The target was the small ribosomal subunit protein bS6 from Candidatus Tremblaya phenacola. Its binding site spanned a β-sheet face, the exposed edge of one strand, and neighbouring helices and loops.

Target sequence: MNHYEIVYLMDAVNNKESASFFRELSGTVLSVGGLVHRYESWGKHILSYVIKNTPTAYYYCMNIECSCDSLIKINTKLKQNRTLLRFLIVKRKYKPTCKSVFIKALEKDNPSQDQKE

Starting binder, a 65-residue minibinder: GEEVDVEFELDENAEIVFGIARIAKSEAADFRRMLKEQKERFKSMSYEEKFMALVLFVFQGKPPQ

The two are predicted to dock like this:
């Protein structure tokens, strides 16, 4: 079992579409015997290499644990969702413990913004 | 413009498995070139530095230092 970080970008601007895909992706991870350890919303950000006249997208990060063989099914699920503009799967050596480096960087630049209790 | 899926792997140190960017076809060659140029920089970075550099570069167009 290995740890992975999945960053994905959606053109969906409402919570129902993002929540629906989160459930679908989490369900796929569970179906292959994996675990979801952490899920973060990174907010809306500017895109490099513009797609579909939309210069911005909503960023999400999901930290999972699964076998390396199971990634094929997860990758297929990500590719099939045409509302995903980009995604990246990165192998992580250790289980995530708290907020990602990205979220911590946002809090330093904008300390009034707080998504965690 | 026509869009293409640019798939990439960074197998050095086995820390990146898959990535896809859906971008305009006219920008794909520059994107692939920039990815190739950054691979050498990634060898000296910690995991958090690589991860953040990849997110900033691939998604926001900010090359790593």
């Amino acid at each position: 079992m290995n740890h992975y970080e999945i960053v994905y970008l959606m053109d969906a601007v409402n919570n129902k579409e993002s929540a629906s895909f989160f459930r679908e992706l989490s369900g796929t991870v569970l179906s292959v015997g994996g675990l979801v350890h952490r899920y973060e919303s990174w907010g809306k950000h500017i895109l490099s290499y513009v797609i579909k006249n939309t210069p911005t997208a909503y960023y999400y990060c999901m930290n999972i644990e699964c076998s390396c063989d199971s990634l094929i099914k997860i990758n297929t699920k990500l590719k099939q969702n045409r509302t995903l503009l980009r995604f990246l799967i990165v192998k992580r050596k250790y289980k995530p413990t708290c907020k990602s480096v990205f979220i911590k960087a946002l809090e330093k630049d904008n300390p009034s913004q707080d998504q965690k209790e | 413009g026509e869009e293409v899926d640019v798939e990439f792997e960074l197998d050095e140190n086995a820390e990146i498995v898959f990535g896809i960017a859906r971008i305009a076809k006219s920008e794909a060659a520059d994107f692939r070139r920039m990815l190739k140029e950054q691979k050498e920089r990634f060898k000296s970075m910690s995991y958090e530095e690589k991860f953040m550099a990849l997110v900033l570069f691939v998604f926001q167009g900010k090359p790593p230092q």

All structures and binding effects described here were computed, not measured.

At the start, the binder's second strand paired with the target's edge strand around F87, while its second helix lay across target V7, W42 and V90. Each round applied swaps to the template, the best design so far. Swapped positions always belong to the binder.

## Round 1: E7Q, V17E, E48L

Together, E7Q, V17E and E48L appeared neutral for predicted binding, so the template stayed. Strand residue 7 lost its salt bridge to target K79, and helix residue 48 lost its bridge to R92. As the pose shifted, loop residue E17 paired with target K91 and binder D5 took over K79, so gains may have offset losses.

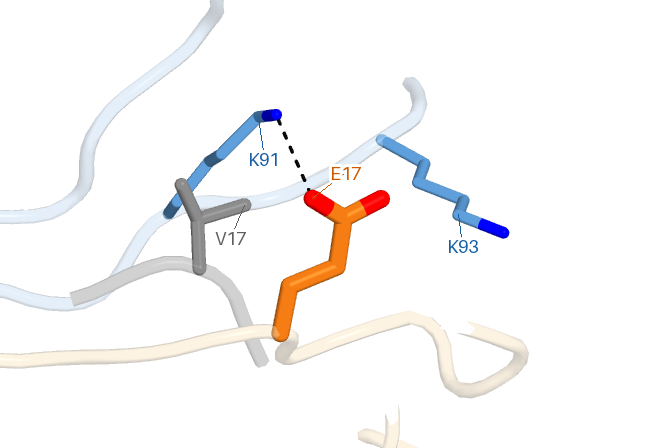
V17E near target K91 and K93, with the old binder overlaid on the new pose (old side chain gray, new orange, target residues blue). In every panel, a dashed line is a polar contact in that particular model; the description keeps to bonds found in a majority of the models.

## Round 2: D5N

In this binder, D5N did not alter predicted binding and was not kept. The first-strand aspartate had only grazed target R82, and asparagine found no steady partner, suggesting that the charge mattered little in this pose.

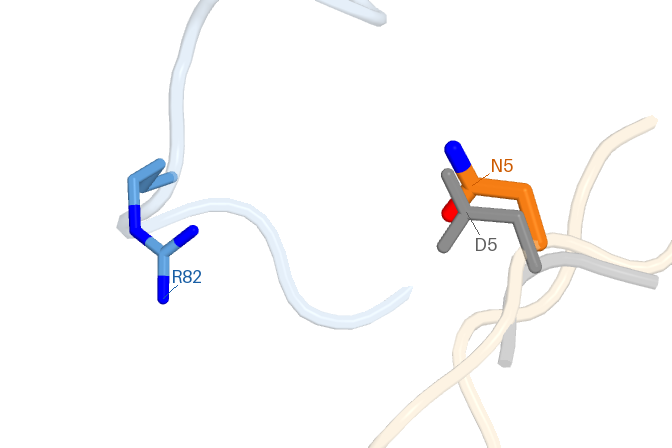
D5N beside target R82.

## Round 3: V55W

Here V55W lowered predicted binding and was dropped. Valine on the second helix had rested against target W42, whereas the variant could not be docked with confidence. Tryptophan was probably too bulky for that space.

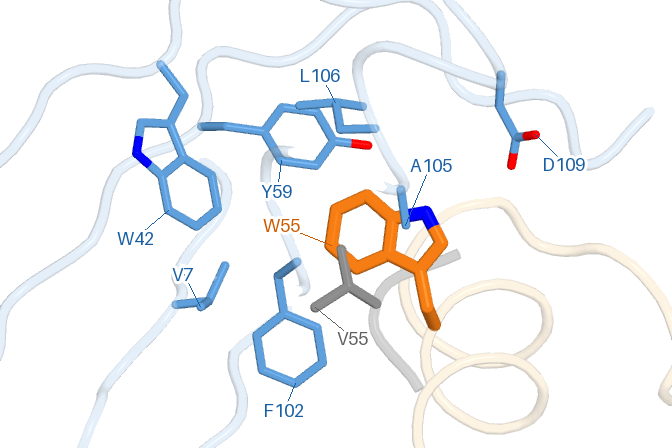
V55W among target residues including V7, W42, Y59 and F102.

## Round 4: E15V, I23V, E48K

For the E15V, I23V and E48K variant, modelled binding deteriorated, and no reliable pose emerged. In the template, which stayed, loop residue E15 skimmed target K91, strand residue I23 contacted Y49, and E48 paired with R92. Lysine might have repelled that arginine, but no swap could be blamed individually.

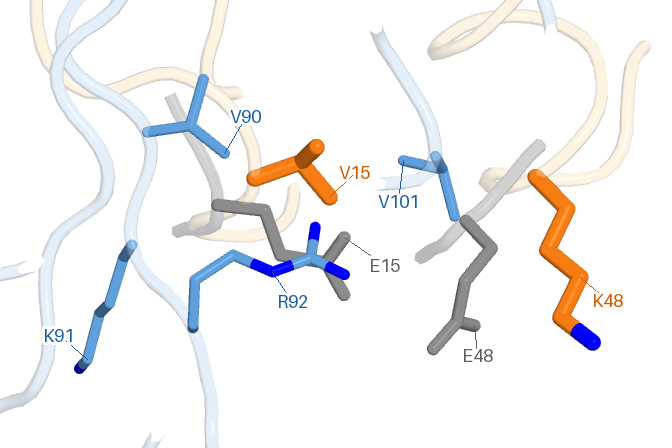
E15V and E48K near target V90, K91, R92 and V101.

## Round 5: R22F, E48D, F51L

R22F, E48D and F51L appeared to boost predicted binding greatly, and this design became the template. On the second strand, R22 had hydrogen-bonded to the target backbone but sat near the like-charged R82. F22 instead lay against target F87 and K79, probably a better match for an aromatic ring and a lysine's hydrocarbon stem.

The strand pairing also slid: residue 22 moved its backbone bond from target L85 to F87, and binder F18 moved from I89 to K91. On the second helix, D48 gave up the R92 salt bridge, while the smaller L51 left target V7 and W42 and reached F102. The credit belonged to the three swaps jointly.

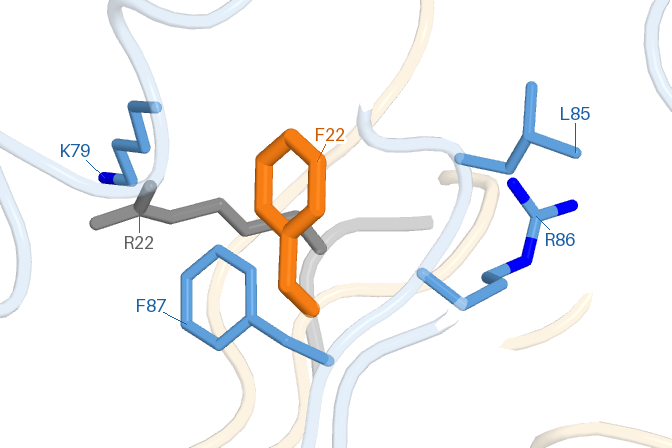
R22F with target K79, L85, R86 and F87, the old binder overlaid on the new pose.

## Round 6: D5N, Y47F, Q60E

D5N, Y47F and Q60E left predicted binding about the same and were not adopted. N5 lost the salt bridge to target K79 but still hydrogen-bonded to N75. On the second helix, F47 lost the hydroxyl's bond to target E5 while still covering V90 and R92, and E60 loosened its hold on S48. The lost polar contacts seemed dispensable in this combination.

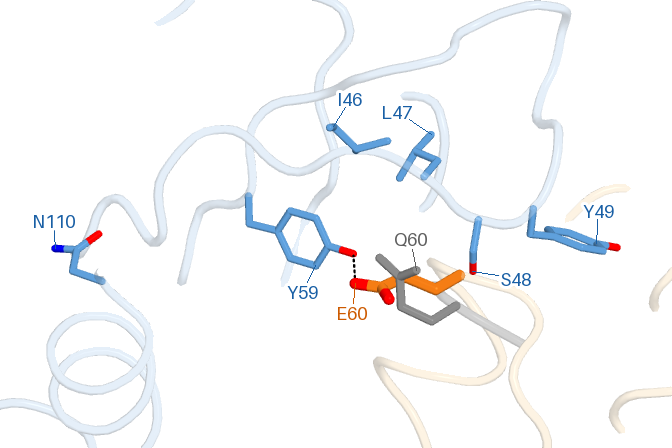
Q60E near target residues including L47, S48 and Y59.

## Round 7: A24L

Here A24L lowered predicted binding and was discarded. Alanine and leucine alike only brushed target R86 from the second strand, so the contacts did not explain the decline.

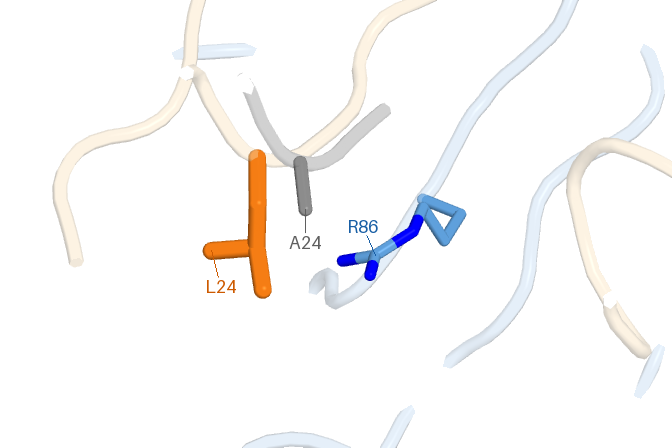
A24L beside target R86.

## Round 8: F59Y

With F59Y, modelled binding deteriorated, so phenylalanine stayed. From the second helix, it had nestled among target V7, Y8, L9, Y59, R86 and F87. Tyrosine hydrogen-bonded to the backbone of V7 and Y8 but no longer packed against Y8 or F87, and binder Q60 lost bonds to target S48. The new bonds probably did not repay the cost of fitting a hydroxyl into this largely nonpolar pocket.

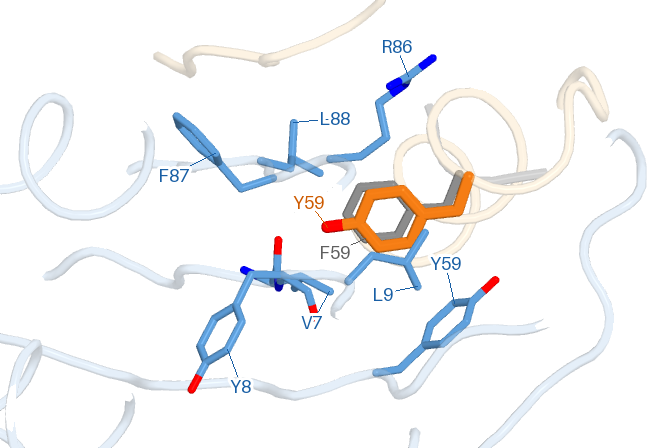
F59Y among target residues including V7, Y8, L9, Y59 and F87.

## Round 9: V17F

V17F appeared neutral for predicted binding and was not retained. Either side chain at this loop position made only glancing contact with target K91, so the larger ring apparently found nothing useful to cover.

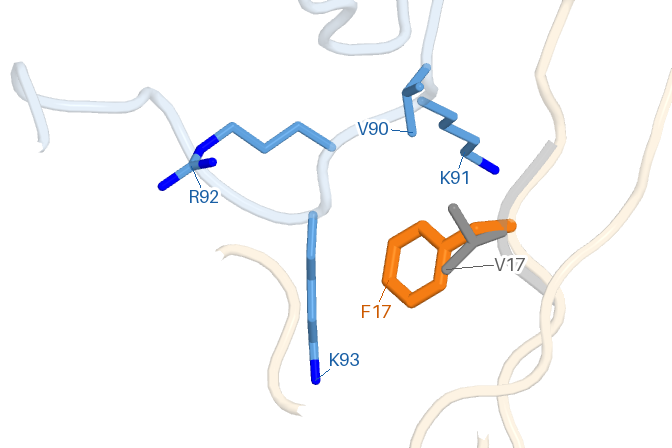
V17F near target V90, K91, R92 and K93.

## Round 10: L51F, L56F, F59L

In this binder, L51F, L56F and F59L did not appreciably alter predicted binding, leaving the template in place. All three lay on the second helix. L59 retained only target Y59 from the old pocket, while F51 gained V7 and L88 and lost F102. Residue 56 contributed little before or after. Added bulk at 51 may have compensated for the smaller side chain at 59.

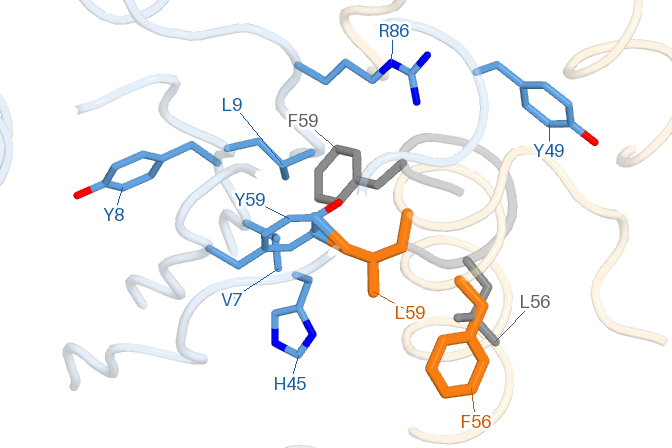
F59L and L56F with target residues including V7, L9, Y59 and R86.

## Round 11: K62L

Here K62L kept predicted binding steady and was not carried forward. The loop lysine's salt bridge to target D109 gave way to a faint contact with S48. That bridge was probably worth little, as is common for charge pairs exposed to water.

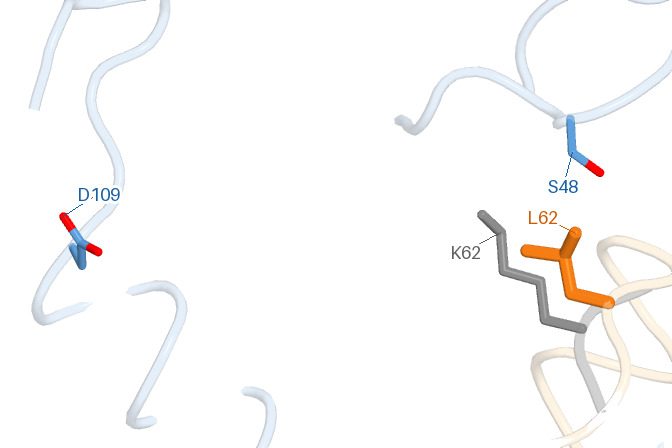
K62L with target S48 and D109.

## Round 12: F22L

For the F22L variant, modelled binding worsened, and the template stood. Leucine preserved the backbone bond and packing with target F87 but no longer reached K79. Binder I23 and E27 also lost contacts with target R86 and Y49, respectively. This single swap supported the idea that the ring helped by spanning both F87 and K79.

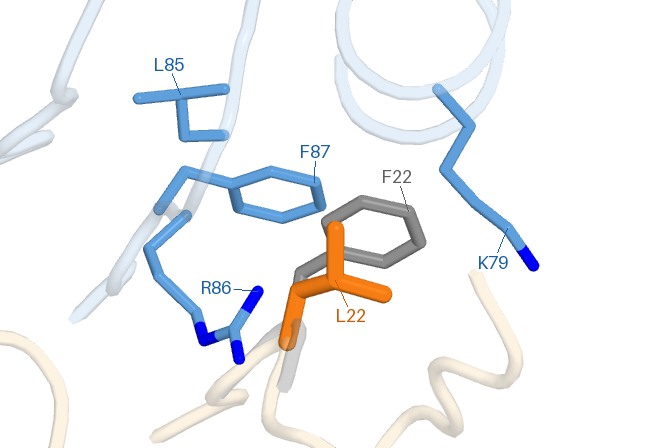
F22L with target K79, L85, R86 and F87.

## Round 13: E15N

E15N appeared to boost predicted binding, giving a new template. The loop glutamate had leaned on target K93, whereas asparagine had no lasting partner. Elsewhere, binder F18 gained packing with target Y4 and K91, and M52 with W42, although L51 lost F102. The benefit was therefore probably indirect, perhaps from the loop settling differently.

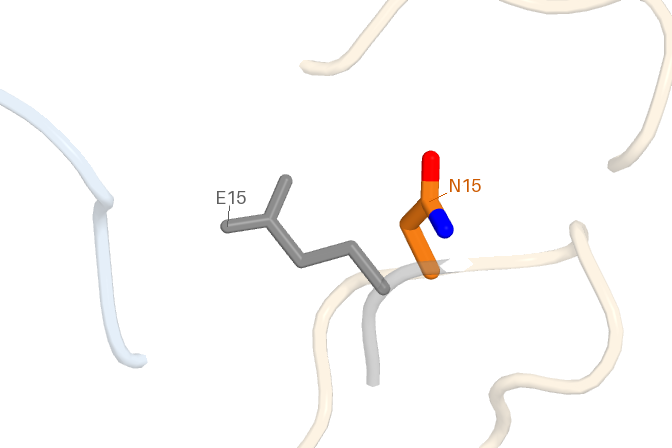
E15N, the old binder overlaid on the new pose, with no target residue close enough to draw.

## Round 14: A14G, Y47F, Q60E

A14G, Y47F and Q60E made little difference to predicted binding and were set aside. Loop residue 14 had no steady partner either way. F47 again lost the bond to target E5 but still covered V90 and R92, while E60 exchanged S48 for L47 and kept its bond to Y59. Other salt bridges came and went, suggesting that several polar arrangements served about equally well.

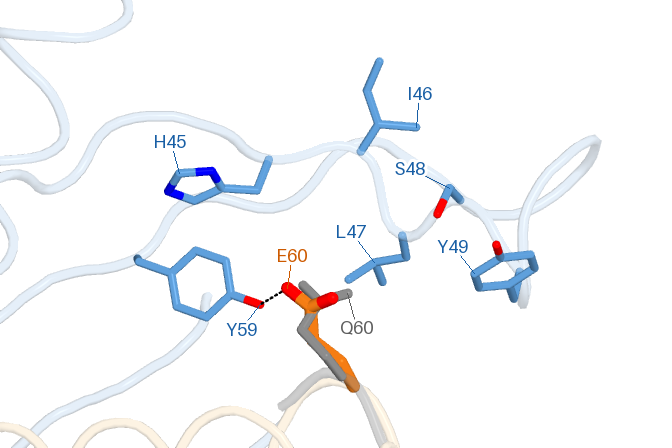
Q60E near target residues including L47, S48 and Y59.

## Round 15: L51Q, L54Y, F59H

Here L51Q, L54Y and F59H sharply lowered predicted binding and were rejected. No dependable pose remained. In the template's second helix, L51 contacted target E5, L54 grazed L88 and V90, and F59 filled the pocket by V7 and L9. Making this greasy face more polar was a plausible cause, as was crowding at 54.

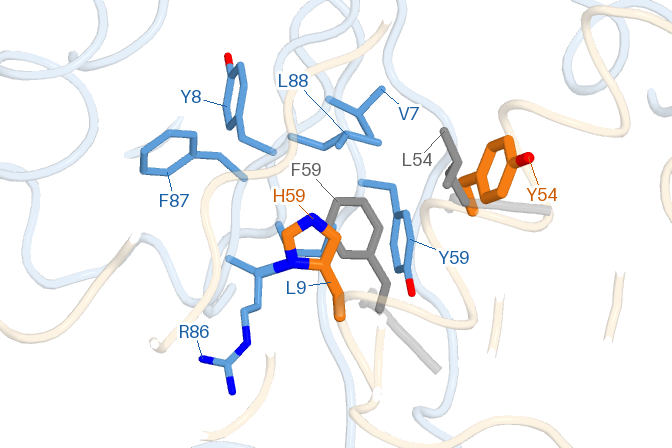
F59H and L54Y among target residues including V7, L9, Y59 and L88.

## Round 16: D5L, F8P, L54Y

For the D5L, F8P and L54Y variant, modelled binding deteriorated severely, leaving the pose uncertain and the template unchanged. Binder D5 had paired with target K79, and F8 had rested on L88. Proline lacks a backbone NH and may have disrupted the first strand, although L54Y, shared with round 15, was also a suspect.

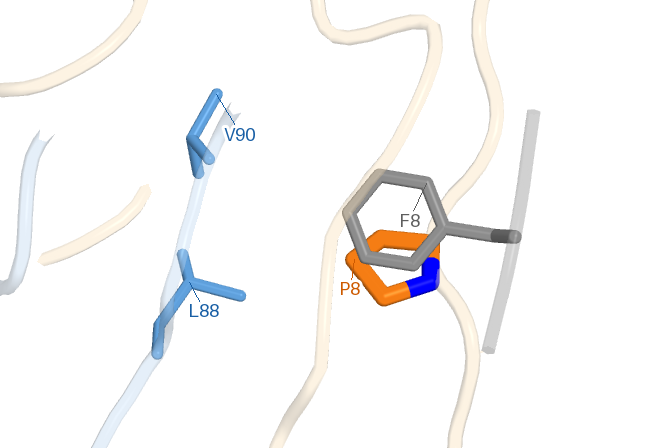
F8P near target L88 and V90.

## What the target favored

The best design came from round 13 and carried E15N, R22F, E48D and F51L. Its interface was modelled confidently, and its predicted binding was far better than the start's.

Final sequence: GEEVDVEFELDENANIVFGIAFIAKSEAADFRRMLKEQKERFKSMSYDEKLMALVLFVFQGKPPQ

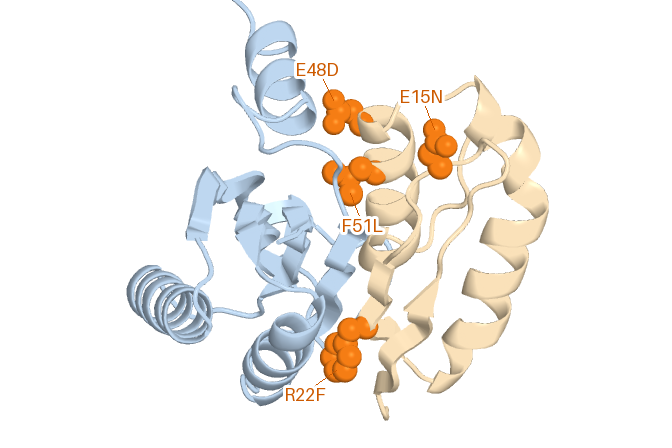
The whole final complex, target pale blue and binder pale orange, with side chains changed from the start as orange spheres.

The predictions favored backbone pairing of binder F18, I20 and F22 with target K91, I89 and F87, with phenylalanine over leucine at 22 to reach K79. They also favored a nonpolar helix face: leucine or phenylalanine at 51, methionine at 52 against target W42 and F102, compact valine at 55, and phenylalanine at 59 in the V7 and L9 pocket. Binder F8 covered target L88, and a ring at 47 covered V90 and R92, with its hydroxyl apparently optional. At loop position 15, asparagine was preferred to glutamate.

Individual salt bridges seemed largely replaceable. The predictions disfavored extra bulk at 24 or 55, a hydroxyl at 59, and combinations that made the helix face more polar or paired a first-strand proline with tyrosine at 54.